# Mutations in a minibinder against a DUF1343 domain-containing protein

This site on the DUF1343 domain-containing protein from Poribacteria bacterium posed a problem of mixed chemistry. Aromatic and aliphatic side chains lay among arginines and acidic residues, many of them on loops, so a binder had to cover nonpolar surface while leaving charged groups with partners or access to water. The starting design was a 71-residue minibinder. All structures were computer models, and the effects on binding were predicted from them rather than measured.

Target sequence: MIQLGLNLLLNEKRDIIKQRRVGLITNQTGVNENLERNTDLLSDFCNISALFSPEHGFFGSAQDGQKINSSIDKRHLIPIHSLYGDIRKPTQEMVDGLDMLIYDIQDIGSRFYTYISTLFLSMEIASECGIDFMVLDRPNPISGILVEGNILEPEFQSFIGAHPIPVRHGMTVGELAQLFKAETELDLSLIVVAMEGWNRSMWFDQTGLQWVPPSPNMPTVDTAVTYLGMCLIEGTNLSEGRGTTKPFEWIGAPWINGYNLVKRLNQLDLEGVLFRQIHFKPEFSKYAKEMCDGVQIHITDRVSAKPTEILLHLISAIIESYPDQFQFRSRFFNLLTGTDKIQEALLNNTPVAKISQSWQHKSEQFQKKRQAYLIY

Starting binder: MKFKLTLDEFLEYLKEDFKFYANPQFNIRISEDGRRLFAKVSDEGGQFPYLILGEYDEDDDKYDFDFIMPI

Modelled complex:
């Protein structure tokens, strides 16, 4: 069993938070190995004056920021502020009177996941207000060894691509906080409470921890693996499987012949993945209440599979087979990839290997650069 | 970087970009001073909304839009 930053704070580093007035940035993943909530565990050792929760609310179920904004934690009578909507970070008014912001949220290891933007924006407000910022570190659930995908180009920076990092960055949120502080030259008192017993080769199911889904569409660790590529399906007219039991694992549309697509994809002999035909009817999102035909993506070897390239092969095959039906959501796809060059290359039938080779040099540079910020 | 559109271009963009969603609900508000735009795009049940924020740029009479997708 690994020890979380939360555990180390509570067991060994209480003096850092003793008698401090803290704002806690967290969600339903803010639990220890026994699924006890960080608010309950911390309340005996510091003054939790405010809770801040990003998308899906403090309990992970809310869809509307208005209803989250009126919430109060009934056990401790602490206001809960939503960071989803037109307010995406703690405001100066919300942090007034606080000594420290503490961040404790389980991320999934992908650049697209917007909790990274919440982390960085909250670090910025802490810097502006002159208060300390603490990260309670948690595992990268898809290992910290592998780096994959293109680096975001700065002109494509957005809430869904917060910093020029690869799609699969291979870092913990504590390590990302150190990288962000240094690369933006942020004047911030940053405290990272490191884990014990986690090493970079570990996958989440090797930690001894229970998976608490960080969002409704992230039900398993395997979802997080396929999401590295299949998030880009959001930027197309294909269903990414939202509204089903297998989001980001079931990919399709009503106009696809899944049998033919599966045959084509499996003939590519891609490492660590198999494709299986599936019919599905999403309950919401794209093609809601329509029967879709398509593929299920089965990761057979987490280490050898390359989800970012799997996505490129999938889209390339669909463009070739369905040139009149397939469409990009062009602007959104480019925000997700952080470049306009990948969509252009796919439309020009550029071989996938050539597309992925185009970022190899920058990926190697990132792997060297990240060494200065690794904790483990 | 976000994308820049006039208000009219943005409304056309939303219709085109969400045409594959069944019965999308568009809820668009502009602040009193005209400088901030908030758009919420969801299904009829209001689940998993896309949120889009626009900040007005006087220099070209366009908004800089940032996309917040559901996760």
């Amino acid at each position: 069993m690994i020890q979380l930053g939360l555990n180390l704070l509570l067991n060994e580093k209480r003096d850092i938070i003793k008698q401090r007035r803290v704002g806690l940035i967290t969600n339903q993943t803010g639990v220890n190995e026994n699924l006890e909530r960080n608010t309950d565990l911390l309340s005996d050792f510091c003054n939790i004056s405010a809770l801040f929760s990003p998308e899906h609310g403090f309990f992970g179920s809310a869809q509307d920021g208005q209803k989250i904004n009126s919430s109060i934690d009934k056990r401790h009578l602490i206001p809960i502020h939503s960071l989803y909507g037109d307010i995406r970070k703690p405001t100066q008014e919300m942090v007034d009177g606080l000594d420290m912001l503490i961040y404790d949220i389980q991320d999934i290891g992908s650049r697209f996941y917007t909790y990274i933007s919440t982390l960085f924006l909250s670090m910025e407000i802490a810097s502006e207000c002159g208060i300390d910022f603490m990260v309670l570190d948690r595992p990268n659930p898809i290992s910290g060894i592998l780096v994959e995908g293109n680096i975001l180009e700065p002109e494509f920076q957005s809430f869904i691509g917060a910093h020029p990092i690869p799609v699969r960055h291979g870092m913990t949120v504590g390590e990302l906080a150190q990288l962000f502080k240094a690369e933006t030259e942020l004047d911030l008192s940053l405290i990272v409470v490191a884990m014990e017993g986690w090493n970079r080769s570990m996958w989440f199911d090797q930690t001894g921890l229970q998976w608490v889904p960080p969002s409704p569409n992230m039900p398993t660790v395997d979802t997080a693996v396929t999401y590295l590529g299949m998030c880009l399906i959001e930027g197309t007219n294909l269903s990414e499987g939202r509204g089903t039991t297998k989001p980001f694992e079931w990919i399709g549309a009503p106009w696809i012949n899944g049998y033919n697509l599966v045959k084509r994809l499996n003939q590519l002999d891609l490492e660590g993945v198999l494709f299986r035909q599936i019919h599905f009817k999403p309950e919401f999102s794209k093609y809601a209440k329509e029967m879709c035909d398509g593929v299920q993506i089965h990761i057979t070897d987490r280490v050898s599979a390359k989800p970012t390239e799997i996505l490129l092969h999938l889209i390339s095959a669909i463009i070739e087979s369905y040139p009149d039906q397939f469409q990009f959501r062009s602007r959104f796809f480019n925000l997700l990839t952080g470049t306009d060059k990948i969509q252009e290359a796919l439309l020009n039938n550029t071989p996938v290997a050539k597309i992925s080779q185009s970022w190899q040099h920058k990926s190697e540079q990132f792997q060297k650069k990240r060494q200065a910020y690794l904790i483990y | 970087m976000k994308f820049k559109l006039t208000l009219d271009e943005f409304l056309e963009y939303l219709k085109e970009d969400f045409k594959f969603y069944a019965n999308p609900q568009f809820n668009i508000r502009i602040s009193e001073d005209g400088r901030r735009l908030f758009a919420k795009v969801s299904d009829e049940g209001g689940q998993f909304p896309y949120l889009i924020l626009g900040e007005y740029d006087e220099d070209d009479d366009k908004y800089d839009f940032d996309f917040i997708m559901p996760i």

Each mutation was made in the best design so far, called the reference, and judged against it.

1. Mutating binder isoleucine 68 to glycine improved predicted binding, and this design became the reference. The isoleucine, in the C-terminal loop, had rested against target Tyr84, Arg88 and Phe159, whereas glycine only grazed the target. Elsewhere, the backbones of binder Leu51 and Asp66 gained hydrogen bonds to target Arg88. Removing the branched side chain may have given the chain the room or flexibility to settle against the target.

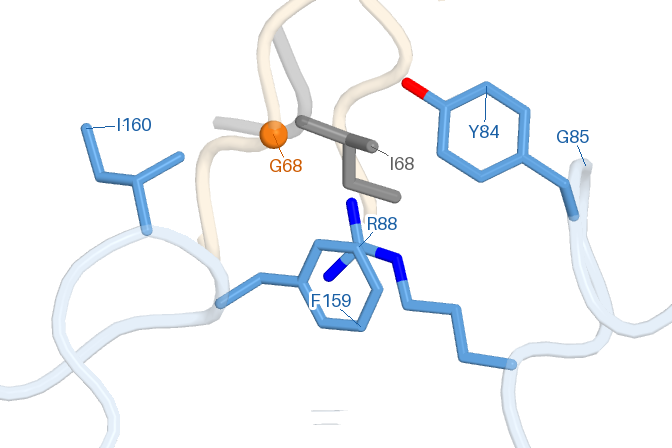
Isoleucine 68 to glycine, with the old side chain in gray, the new residue in orange and target residues, including Tyr84, Arg88 and Phe159, in blue. These views use one predicted model apiece and draw its polar contacts as dashes; the text goes by what most predictions agree on, which may be fewer bonds.

2. The design carrying glycine 68 to tryptophan scored below the reference and was set aside. The indole restored contact with target Tyr84, Arg88 and Phe159, but both new backbone hydrogen bonds to Arg88 disappeared, as did the contact of binder Phe3 with target Leu335. Bulk here seemed to cost more in the surrounding interface than it returned locally.

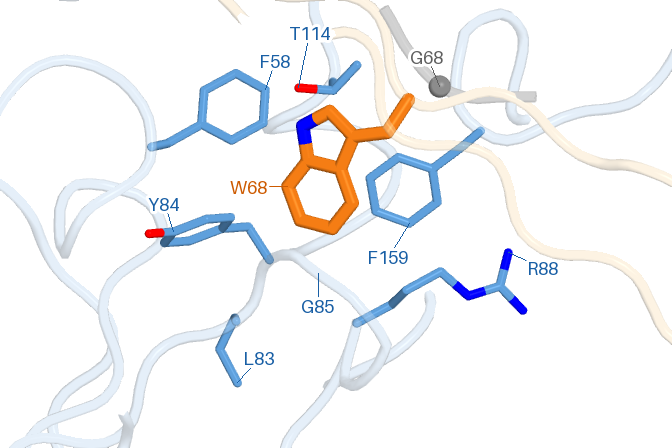
Glycine 68 to tryptophan, shown with target Tyr84, Arg88, Phe159 and their neighbors.

3. Changing leucine 53 to tryptophan, in the binder's fourth strand, was expected to enhance affinity, and the mutation joined Gly68 in the reference. Leucine had lain against target Asp86 and Arg88. Tryptophan kept both contacts, reached Phe159 and formed a hydrogen bond to the backbone of Gly85. An indole offers a broad face to arginine and aromatic neighbors as well as an NH donor. That probably outweighed the hydrogen bonds lost between binder Phe20, Tyr50 and Leu51 and target Tyr287, Arg329 and Arg88, respectively.

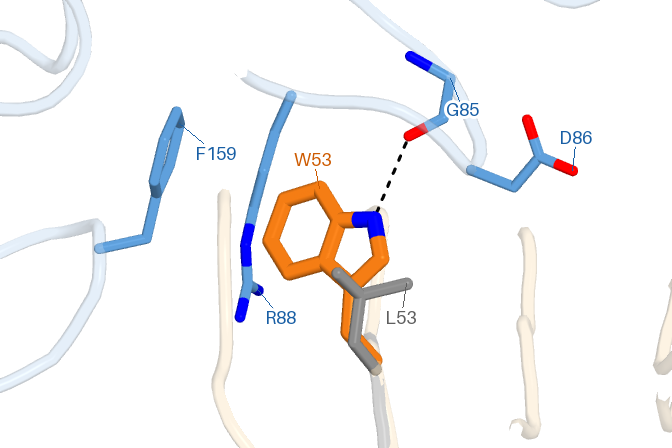
Leucine 53 to tryptophan beside target Gly85, Asp86, Arg88 and Phe159.

4. With leucine 51 to methionine, predicted binding was essentially unchanged, so leucine stayed. Both side chains at this fourth-strand position lay against target Tyr84 and Gly85, and the more flexible methionine found no additional partner.

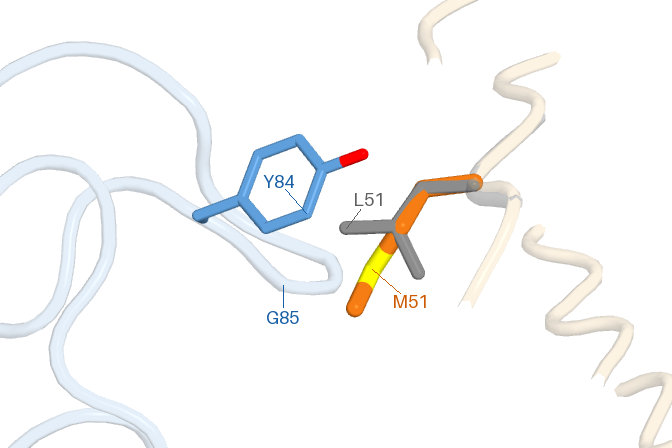
Leucine 51 to methionine beside target Tyr84 and Gly85.

5. Phenylalanine 20 to tryptophan, in a binder loop, scored about level with the reference and was not kept. The larger ring retained contact with target Asn237 and Gln327 and added Tyr287 and Arg329, while the backbone hydrogen bond to Tyr287 returned. Binder Phe67 also gained a backbone hydrogen bond with target Ile160 and contact with Phe332. The contacts did not explain why these additions brought no benefit.

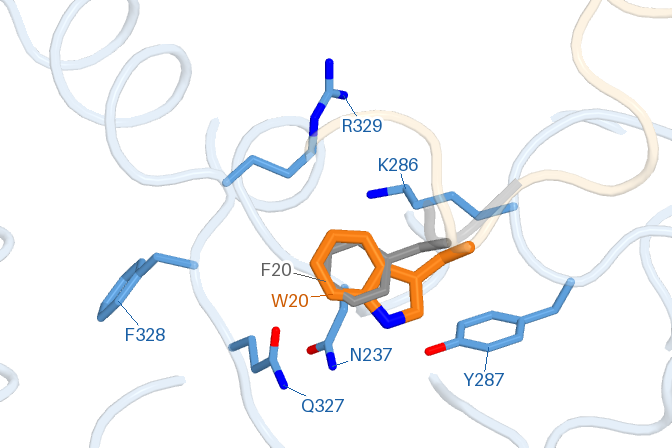
Phenylalanine 20 to tryptophan among target Asn237, Tyr287, Gln327 and Arg329.

6. At the binder's C-terminus, isoleucine 71 to glutamine made little difference to expected affinity, and the reference stood. Isoleucine had touched target Tyr113, Tyr115 and Ser215, whereas glutamine lay against Glu55 and Tyr113. The hydrogen bond from the binder backbone to target Ser215 survived, suggesting that this residue could be held without a hydrophobic side chain.

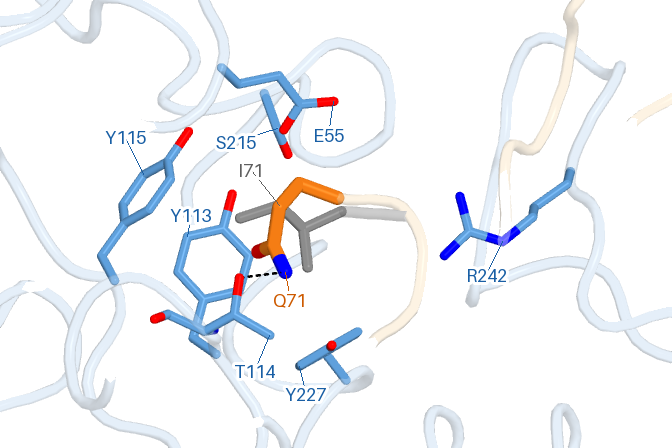
Isoleucine 71 to glutamine near target Glu55, Tyr113, Tyr115 and Ser215.

7. Predicted binding was greatly reduced by glycine 68 to proline, and glycine was retained. Like glycine, proline only brushed target Phe159 and Ile160. It lost a slight contact with target Phe332, which binder Phe67 now touched. These small shifts did not account for so large a drop. Proline restricts backbone rotation and lacks an amide hydrogen, so it may have been a poor match for the shape this loop needed.

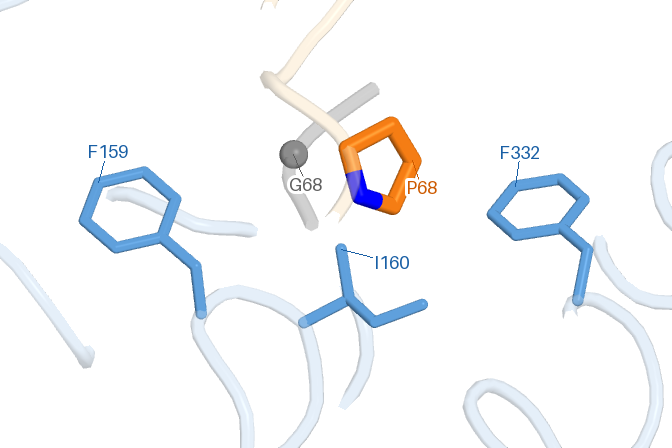
Glycine 68 to proline with target Phe159, Ile160 and Phe332.

8. Mutating leucine 51 to isoleucine left predicted binding about the same, and the change was not adopted. Isoleucine stayed against target Tyr84 and bonded to it through the binder backbone, but no longer rested on Gly85. Binder Trp53 exchanged contact with target Asp86 for Tyr84, binder Tyr50 regained its hydrogen bond to target Arg329, and binder Ile71 reached target Glu55. The gains and losses appeared to balance.

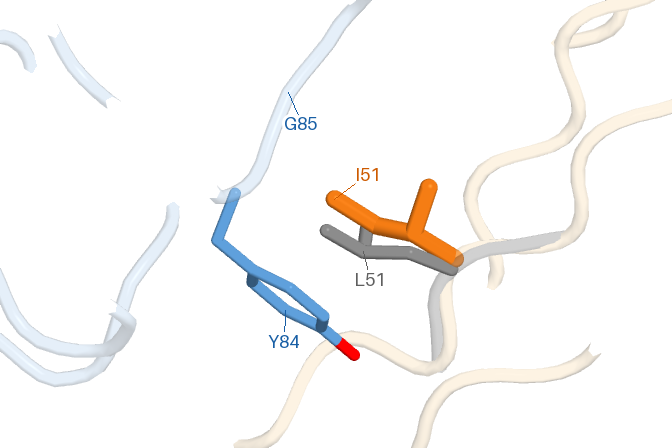
Leucine 51 to isoleucine next to target Tyr84 and Gly85.

9. The loop mutation phenylalanine 48 to aspartate scored on a par with the reference, which was kept. The ring had covered target Pro216, Asn217 and Phe284. Aspartate still touched Phe284 and formed a hydrogen bond to Asn217 and a salt bridge with Arg242. Binder Asp43 also gained contact with target Phe284 and a hydrogen bond to the Ser285 backbone. The polar interactions plausibly repaid the lost ring packing and the cost of desolvating a charge.

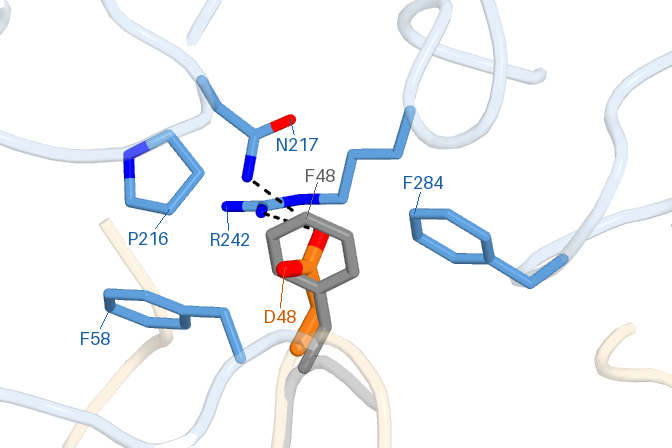
Phenylalanine 48 to aspartate among target Pro216, Asn217, Arg242 and Phe284.

10. Isoleucine 71 to leucine was expected to leave affinity much as it was, and isoleucine remained. Leucine kept contact with target Tyr113 and Tyr115 and added Glu55, while its backbone bonded to Glu55 and Asn217 instead of Ser215. The terminus apparently had more than one comparable way to sit.

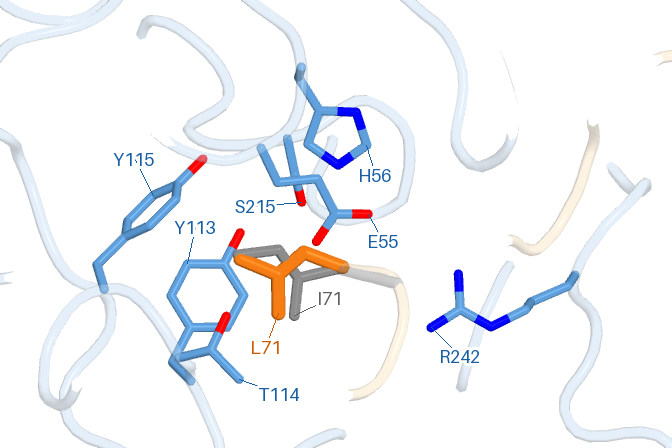
Isoleucine 71 to leucine near target Glu55, Tyr113, Tyr115 and Ser215.

11. After leucine 51 to asparagine, predicted binding was roughly unchanged, and the reference stood. Asparagine gave up the contact with target Gly85 but stayed against Tyr84 and formed a hydrogen bond to its backbone. Every residue tried here touched Tyr84, which suggested that side chains of this size were interchangeable whether polar or not.

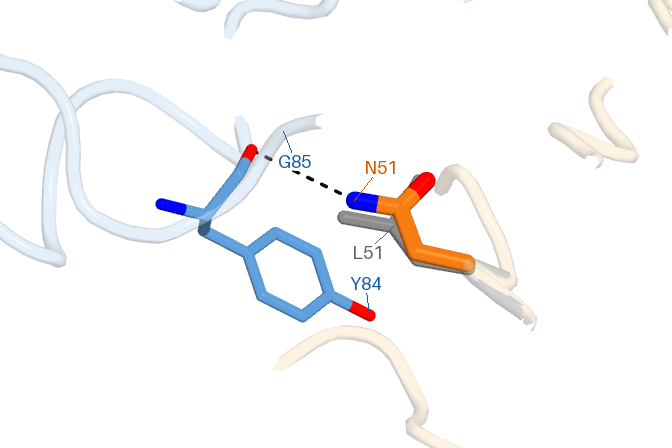
Leucine 51 to asparagine with target Tyr84 and Gly85.

12. In the binder's first helix, phenylalanine 18 to lysine reduced predicted binding and was discarded. Phenylalanine had only skimmed target Arg329, and lysine made no persistent contact. Binder Asp17 lost its backbone hydrogen bond to Arg329, binder Phe20 shifted from target Gln327 to Thr236 and Phe328, and binder Asp43 replaced Tyr21 against target Ser285. The ring may have supported the binder's own structure and so positioned its neighbors.

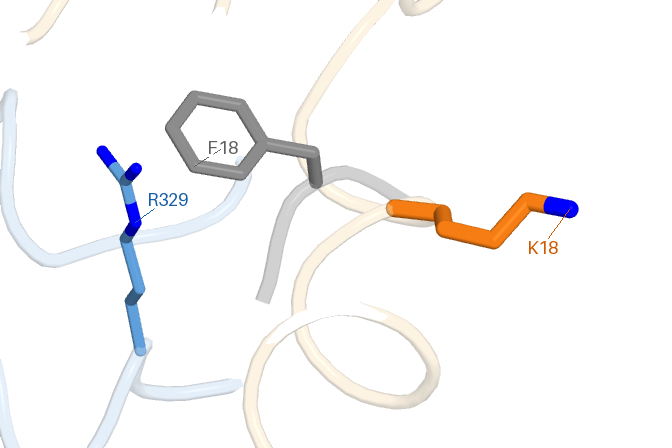
Phenylalanine 18 to lysine, shown with target Arg329.

13. The variant with methionine 69 to tyrosine scored below the reference, so methionine stayed in this C-terminal loop position. It had nestled among target Phe112, Ile160, Cys231, Phe332 and Leu336. Tyrosine lost Phe112 and Leu336, met the more polar Thr114 and Glu234, and formed hydrogen bonds to Tyr227 and, through its backbone, Tyr84. A flexible nonpolar chain probably fitted this hydrophobic pocket better than a rigid ring bearing a hydroxyl.

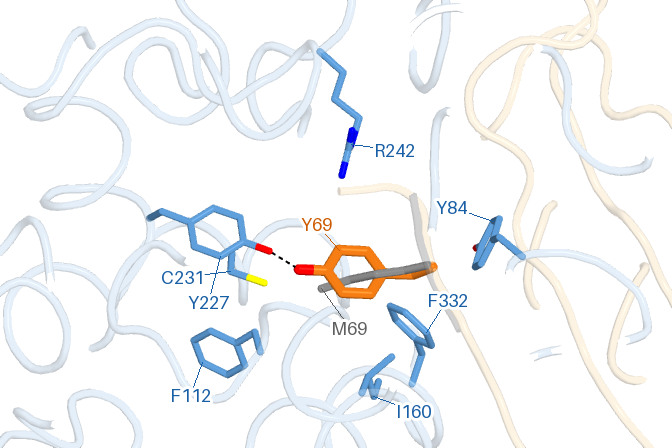
Methionine 69 to tyrosine among target Phe112, Ile160, Tyr227, Cys231 and Phe332.

The best design was the one from trial 3, which combined isoleucine 68 to glycine with leucine 53 to tryptophan. It scored far above the starting design, and its interface was predicted with confidence.

Final binder: MKFKLTLDEFLEYLKEDFKFYANPQFNIRISEDGRRLFAKVSDEGGQFPYLIWGEYDEDDDKYDFDFGMPI

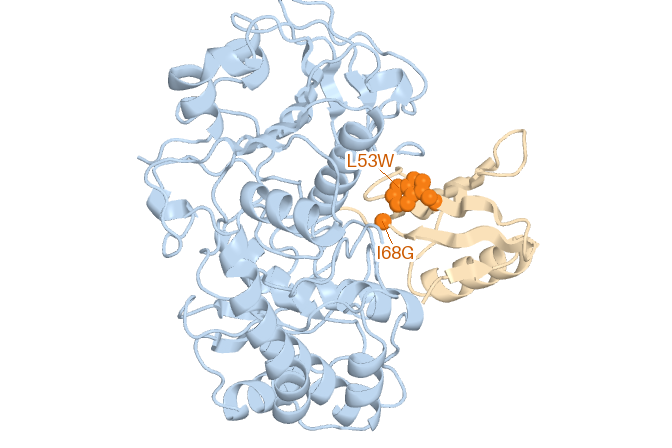
The whole final complex, with the target in pale blue, the binder in pale orange and the mutated positions, Trp53 and Gly68, as orange spheres.

For this target, the predictions favored a binder with tryptophan at position 53, spanning target Asp86, Arg88 and Phe159, and glycine at 68. They also favored a flexible nonpolar methionine at 69 for the pocket around target Ile160 and Phe332, and phenylalanine at 18, probably as internal support. Binder Asp17 and Asp66 formed salt bridges with target Arg329 and Arg88, and binder Tyr50 bonded to target Glu234, although no trial mutated these residues. Binder positions 48, 51 and 71 accepted both the polar and nonpolar residues tried, and position 20 took either aromatic ring. The models argued against bulk and especially proline at 68, lysine at 18 and tyrosine at 69, and added contacts alone were no assurance of better predicted binding.